The target is an anti-sigma factor antagonist from Chloroflexota bacteria, or possibly one domain of that protein. The site of interest is largely helical, with a hydrophobic patch formed by Leu, Val, Met and Ile side chains and bordered by polar residues and loops.

Target sequence: MNVLLETLPEQIYRIAPQGRLDAVTVPALEAVIDEQLAARHFRLIIDLSEVAYISSSGLRALLRARRQAQVGGGDVALCAMNARVTEVFEMIGFNNLFRIFGTSAAAAAALAKIVPASH

The binder is a 118-residue nanobody with this starting sequence: QVQLVESGGGLVQAGGSLRLSCAASGSTSSILVMGWYRQAPGKERELVAAIILEIDIIYYADSVKGRFTISRDNAKNTVYLQMNSLKPEDTAVYYCAALLEFSPSLYWGQGTQVTVSS

Predicted starting complex, target first:
């Protein structure tokens, strides 16, 4: 699975997995997320524009990322969900749990308003 | 592909309890999420509670937190909604719903009526 990483202004990081988020592919996404968290990068965008499908393992990975980013004083924003992924989120109430945006630019603007514990 | 059968609805006085059951049959091995929606007369259907089956992550609507508990029995492919401290505003048709990993849409049960009298 390809997972793209982009550094954005104001210490915001965009992580863009491609394809299916299932038990076989999710470890590649988790590895990129864990590397960012270990580097103390806590303002993360998970760009779902190239994600056609998400399994329970994919949903768990997003929840864990959100929790760990928030412990570090940031957050995880999601963007560009297709209709199928959106239905999954609405079914389980994740639309009330995550900050969700139509574009990466909107997600970045929202994360820029979070003032992390700077050092 | 999957069939969902709700049971456990009925008439109860305010402050009472009911337990709803949803039994899944058919191609159940690919069910990702099961949950409960409700629809009161003249209102839109709303999510009440949901569970991601493999990892037991649970969501509750704010209106039911602390009063309702979703749980499951994997051996029977059954999800439960324990409803305590019922209020007249909980009166609705309750629908079981399932999302399969590879399906574009939700599967729905027939619904079960819950009526809470004051």

Both chains are numbered sequentially, without an antibody numbering scheme. At the outset, the binder's CDR2 lies against target Ser56, Arg60, Leu63 and Ile92, its CDR3 reaches Tyr53, Arg84 and Met91, and CDR1 and framework residues add packing. Every structure here is a model, and every effect on binding is an estimate that no experiment has checked.

Each candidate is compared with its parent, the best design so far. Mutations are always in the binder, and the residues they contact belong to the target.

The first candidate is p.Leu32Val/p.Phe102Ile. Leu32 in CDR1 rests on Ser55, Ser56 and Val88, while Phe102 in CDR3 lies against Arg20 and Tyr53. Predicted affinity falls sharply, and the candidate has no reliable modeled pose. Both side chains shrink and become branched near the backbone, which could loosen packing, but their effects cannot be separated.

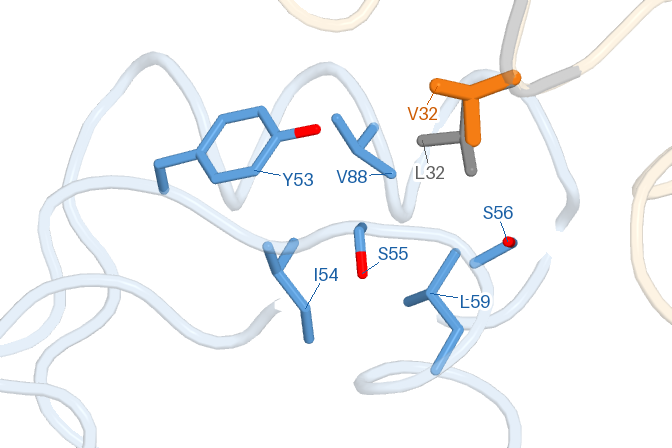
p.Leu32Val overlaid on the parent's pose near Ser55, Ser56 and Val88, with the old side chain gray, the new one orange and target residues blue. Dashes in these pictures mark polar contacts in a single prediction; the text follows the consensus of the predictions, so the two can differ.

In p.Ile55Leu/p.Ser103Arg, the original CDR2 isoleucine touches Arg60, and the CDR3 serine hydrogen-bonds through its backbone to Arg84. This pair is a poorer predicted binder, with an uncertain placement on the target. A new positive charge near Arg84 may be repelled, although the reshaped side chain at 55 could also contribute.

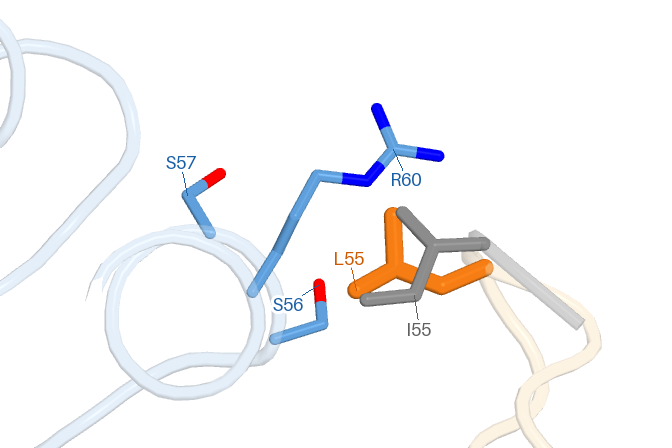
p.Ile55Leu beside target Ser56, Ser57 and Arg60.

The candidate p.Leu32His/p.Ala50Val changes the leucine lying on Ser55, Ser56 and Val88, together with a CDR2 alanine that meets Ile92. It is computed to be unfavorable, and no dependable complex emerges. Histidine may be too polar beside Val88, or valine too bulky against Ile92.

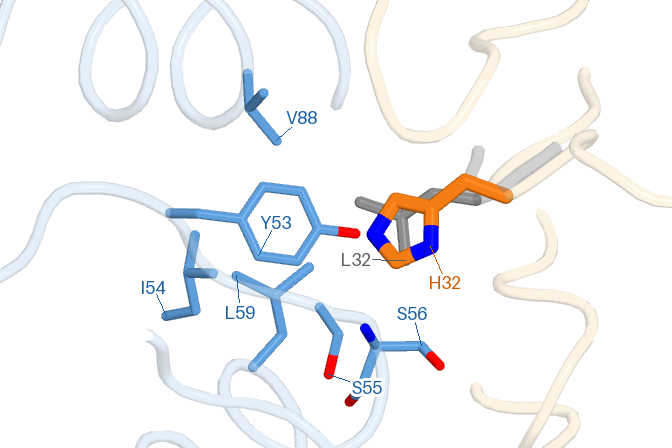
p.Leu32His with target Ser55, Ser56 and Val88 nearby.

Two CDR3 positions change in p.Pro104Tyr/p.Leu106Thr. Pro104 only grazes Arg84 and Glu87, while Leu106 contacts Met91 and makes a backbone hydrogen bond to Glu87. Predicted affinity rises, and this becomes the parent. Tyr104 settles against Tyr53, Arg84 and Val88 and hydrogen-bonds to the backbone of Ile54. Thr106 keeps Met91 but gives up the Glu87 bond. Elsewhere, binder Glu101 gains a bond to the Ser56 backbone, while packing at 32, 33 and 50 thins. The tyrosine plausibly fills unused space, though the gain belongs to the pair.

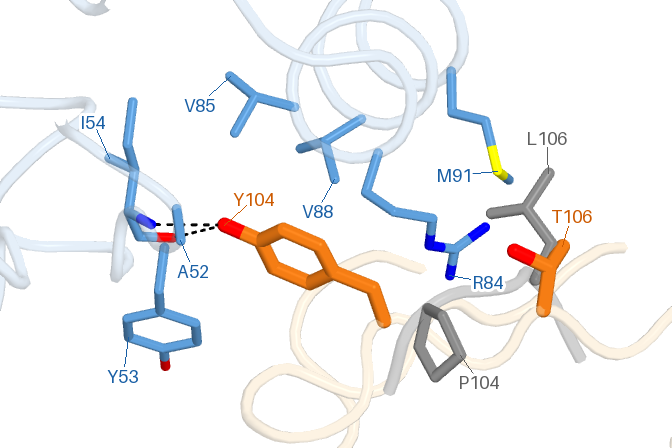
p.Pro104Tyr/p.Leu106Thr among target Tyr53, Ile54, Arg84, Val88 and Met91.

With p.Ala50Tyr/p.Ala97Asp, two alanines are replaced: Ala50 brushes Met91 and Ile92, and Ala97 in CDR3 brushes Met91. The pair is predicted to diminish binding greatly, and the model finds no convincing pose. A large ring could crowd this patch, and a carboxylate would be costly to bury against methionine.

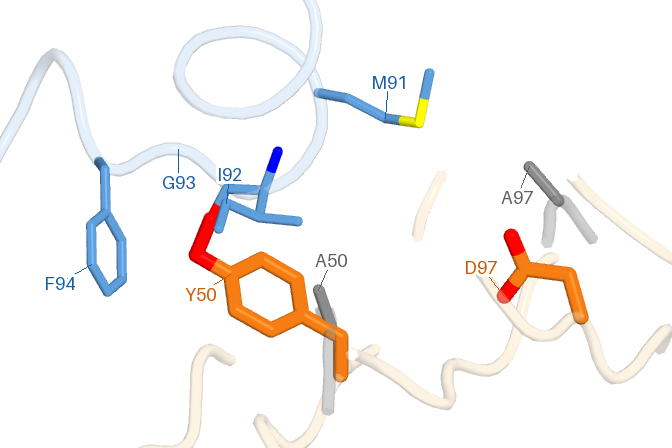
p.Ala50Tyr/p.Ala97Asp next to target Met91, Ile92, Gly93 and Phe94.

Next comes p.Leu32Thr/p.Tyr104Phe. In this parent Leu32 touches Ser56, and Tyr104 sits among Tyr53, Arg84 and Val88 while bonding to Ile54. The candidate is far inferior by the score and lacks a trustworthy pose. Phenylalanine has no hydroxyl to offer the Ile54 backbone, but the shorter, more polar residue at 32 may matter too.

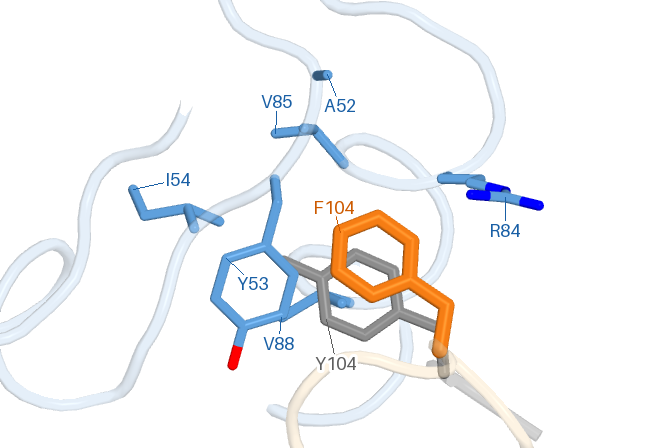
p.Tyr104Phe near target Tyr53, Ile54, Arg84 and Val88.

The single mutation p.Glu101Tyr replaces a CDR3 glutamate that lies on Ser55, bonds to the Ser56 backbone and uses its own backbone to bond to Tyr53. Predicted affinity drops steeply. Tyr101 hydrogen-bonds to Ser56 but retains neither the Tyr53 nor the Ser55 contact, and binder Tyr59 slips off Leu97. A bulky ring probably fits this polar edge less well than a flexible carboxylate.

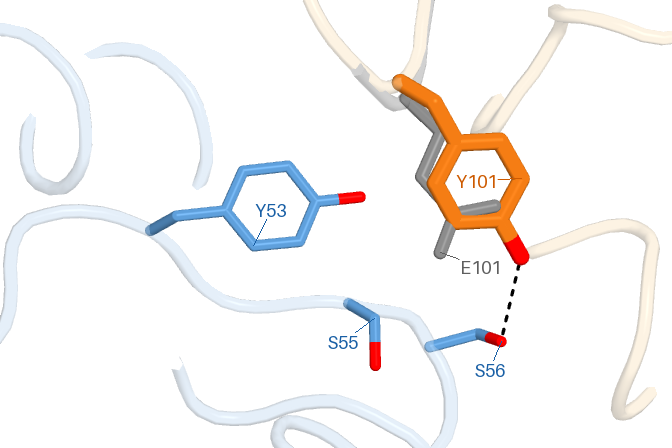
p.Glu101Tyr beside target Tyr53, Ser55 and Ser56.

In CDR1, p.Val33Ile lengthens a side chain that rests on Ile92. The mutation is computed to be favorable and is carried forward. Ile33 stays on Ile92, while binder Ala50 regains its contact there and binder Glu54 packs against Ser56. One extra carbon likely makes a snugger fit on the hydrophobic patch while preserving the branched shape.

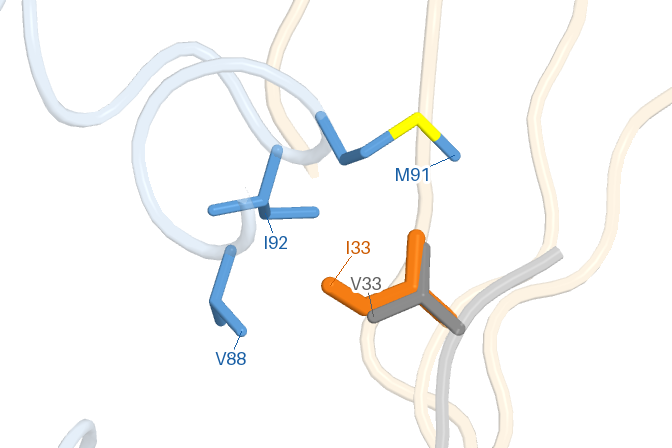
p.Val33Ile facing target Val88, Met91 and Ile92.

The mutation p.Ile55Thr alters a residue now in contact with Ser56 and Arg60. Predicted affinity is essentially unchanged, so the parent stays. Threonine keeps the same partners, and binder Ile52 picks up Ser56. These polar neighbors apparently do not require a fully hydrophobic side chain.

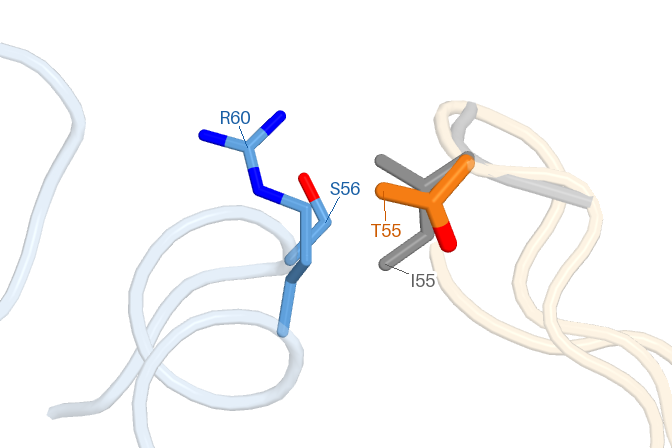
p.Ile55Thr with target Ser56 and Arg60.

The candidate p.Ile57Met/p.Tyr59Gln also lies in CDR2. Ile57 meets Leu63 and Phe94, and Tyr59 spreads over Ile92, Gly93, Asn96 and Leu97, with a hydrogen bond to Asn96. By the score it is level with the parent, which is retained. Met57 preserves the isoleucine's contacts, whereas Gln59 touches only Ile92 and Phe94. This end of the site seems tolerant, unless the two changes offset each other.

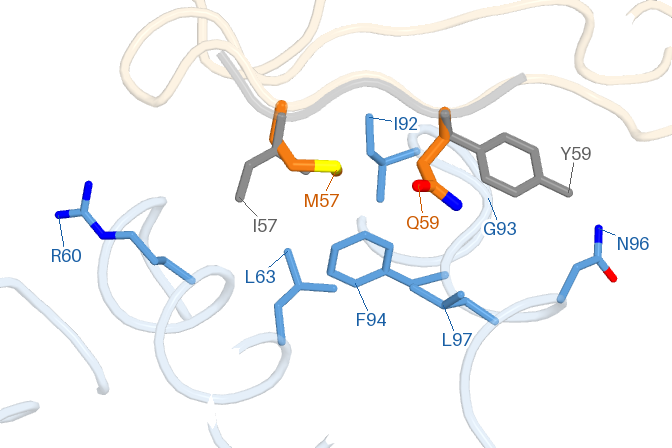
p.Ile57Met/p.Tyr59Gln near target Leu63, Ile92, Phe94, Asn96 and Leu97.

In p.Tyr104Arg, the ring lying against Tyr53, Arg84 and Val88 and bonded to Ile54 is exchanged for a long cationic chain. The result is a much poorer predicted binder with no well-defined pose. Arginine probably cannot reproduce the ring's packing, and it would bring like charge close to Arg84.

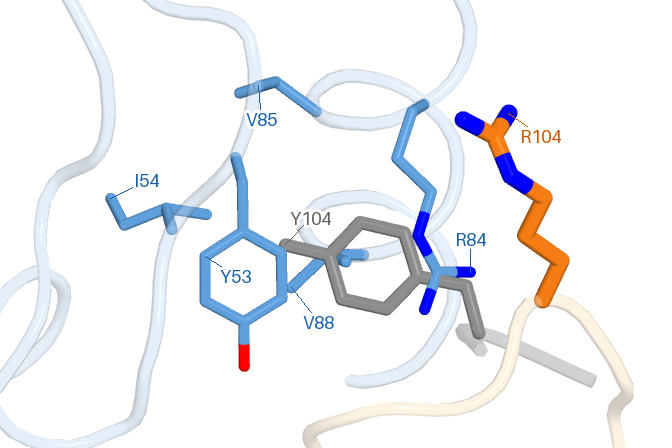
p.Tyr104Arg amid target Tyr53, Ile54, Arg84 and Val88.

The pair p.Ile52Trp/p.Tyr104Trp replaces a CDR2 isoleucine seated on Leu59 and Ile92, along with the tyrosine held by Tyr53, Ile54, Arg84 and Val88. It is computed to be strongly unfavorable, and its docking is unresolved. Either tryptophan might overfill a space that is already well occupied.

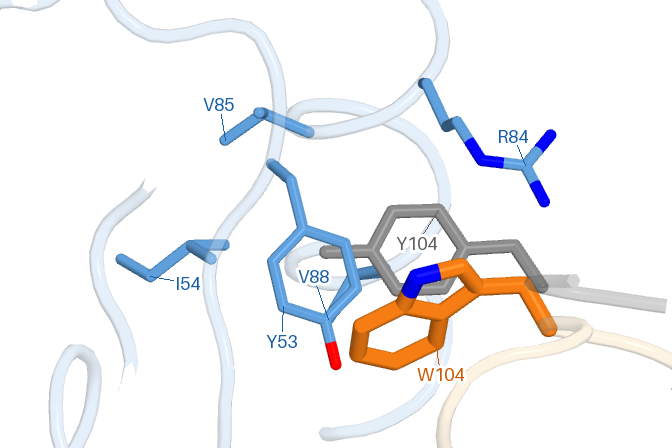
p.Tyr104Trp alongside target Tyr53, Ile54, Arg84 and Val88.

With p.Tyr104Asp, the same tyrosine, packed on Tyr53, Arg84 and Val88 and bonded to Ile54, gives way to a short acid. Predicted affinity falls a long way, and no credible pose remains. Although aspartate could in principle pair with Arg84, it likely leaves the ring's space empty and puts charge beside hydrophobic Val88.

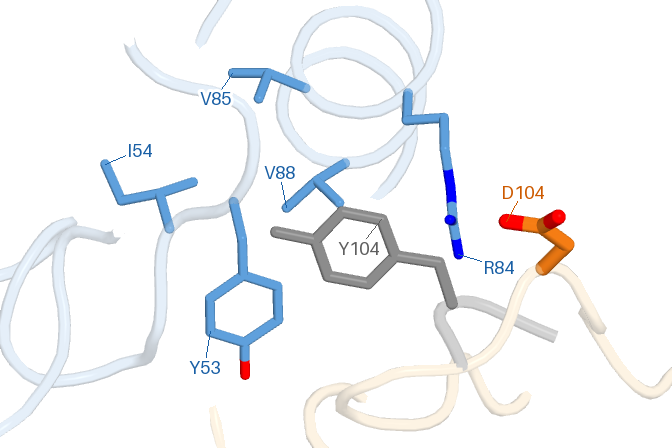
p.Tyr104Asp overlaid on the parent's pose near target Tyr53, Ile54, Arg84 and Val88.

One position along, p.Ser105Asp changes a CDR3 serine with no consistent target contact. It is predicted to boost binding and becomes the new parent. Asp105 makes no lasting contact either, but binder Phe102 gains a backbone hydrogen bond to Arg84, and packing on Ser56 passes from binder Glu54 to Ile52. Direct contacts do not explain the gain, which may reflect loop shape or longer-range attraction to Arg84.

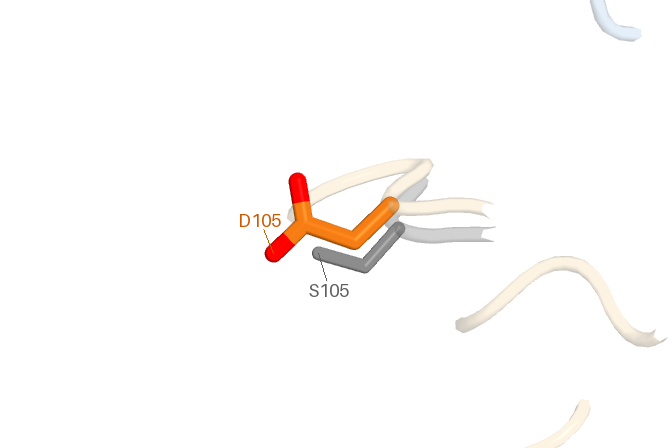
p.Ser105Asp, with no target residue close enough to be drawn.

The mutation p.Tyr104His puts a smaller ring in place of the one that contacts Tyr53, Arg84 and Val88 and bonds to Ile54. This candidate is inferior by the score. Histidine keeps the packing partners but loses the Ile54 bond, and binder Phe102 loses its bond to Arg84, among other shifts. The comparison suggests that a ring can supply the packing, while tyrosine's reach is needed to engage the target backbone as well.

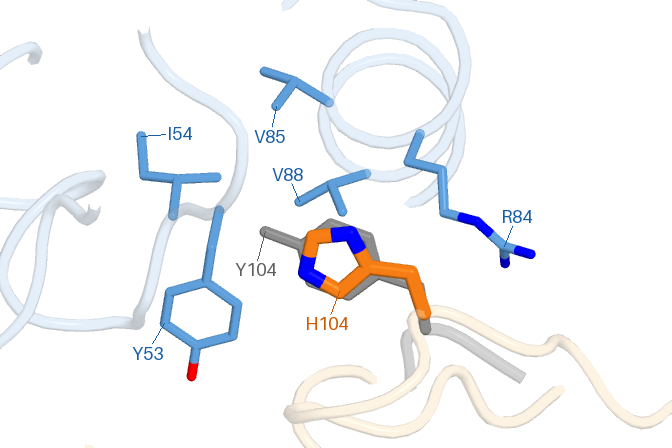
p.Tyr104His among target Tyr53, Ile54, Arg84 and Val88.

In CDR2, p.Tyr59Asn shortens the residue that covers Ile92, Gly93, Asn96 and Leu97 and bonds to Asn96. The computed effect is neutral, and the mutation is not kept. Asn59 instead hydrogen-bonds to the backbone of Ile92 and Gly93. These polar contacts may compensate for the lost packing, in keeping with the tolerance seen with glutamine.

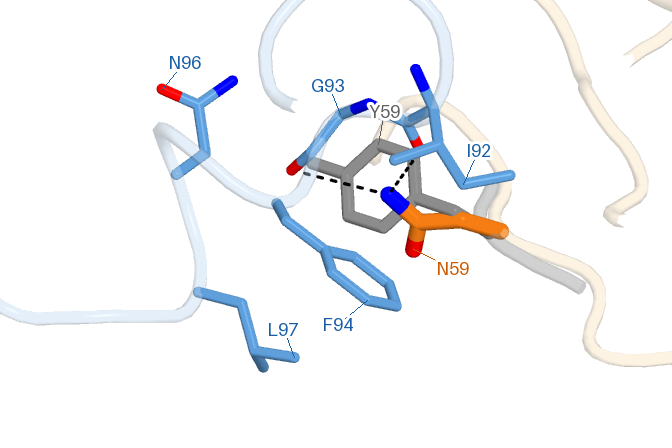
p.Tyr59Asn near target Ile92, Gly93, Asn96 and Leu97.

The candidate p.Leu99Met/p.Phe102Ile changes CDR3 twice. Leu99 lies on Val88 and Met91, and Phe102 now bonds through its backbone to Tyr53 and Arg84. It is a better predicted binder, and both mutations are kept. Met99 extends its packing to Glu87, Ile102 preserves the backbone bonds, and binder Ile33 reaches Met91. Flexible methionine may follow the helix surface more closely, though neither mutation is tested alone. Ile102 also appeared in the unfavorable pairing with Val32, so its effect there may have depended on that partner or on the earlier CDR3.

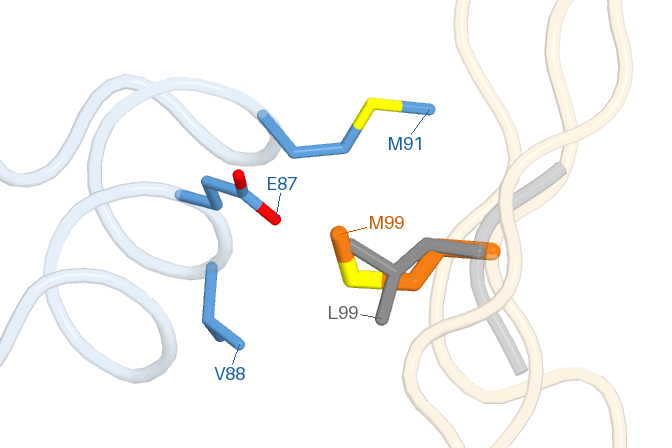
p.Leu99Met against target Glu87, Val88 and Met91.

This is the best design overall, combining p.Val33Ile/p.Leu99Met/p.Phe102Ile/p.Pro104Tyr/p.Ser105Asp/p.Leu106Thr. Its predicted affinity is far above that of the starting nanobody, and its interface is modeled with confidence.

Final sequence: QVQLVESGGGLVQAGGSLRLSCAASGSTSSILIMGWYRQAPGKERELVAAIILEIDIIYYADSVKGRFTISRDNAKNTVYLQMNSLKPEDTAVYYCAAMLEISYDTYWGQGTQVTVSS

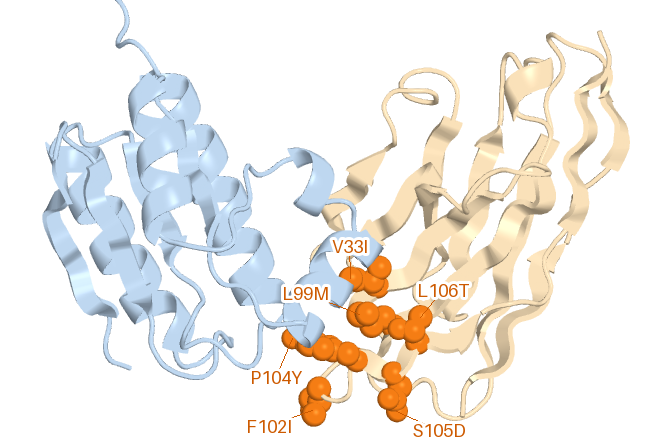
The whole final complex, with the target pale blue, the binder pale orange and side chains that differ from the start shown as orange spheres.

For this target, the predictions favor a close hydrophobic fit over Val88, Met91 and Ile92, supplied by binder Ile33, Tyr37, Ala50, Ile52, Met99 and Thr106. They also favor tyrosine at binder position 104, where it packs among target Tyr53, Arg84 and Val88 and hydrogen-bonds to the Ile54 backbone. The binder backbone at 102 and 103 adds bonds to Arg84, and an acid at 105 helps without a steady contact. Binder positions 55, 57 and 59 are more permissive, with threonine tolerated at 55, methionine at 57 when paired with glutamine at 59, and asparagine at 59.

The predictions argue against charged or smaller residues at 104 and against tyrosine in place of Glu101. On the weaker evidence of paired mutations, they also favor keeping Leu32, and avoiding extra bulk at 50 and 52, an acid at 97 facing target Met91, and a positive charge at 103 near target Arg84.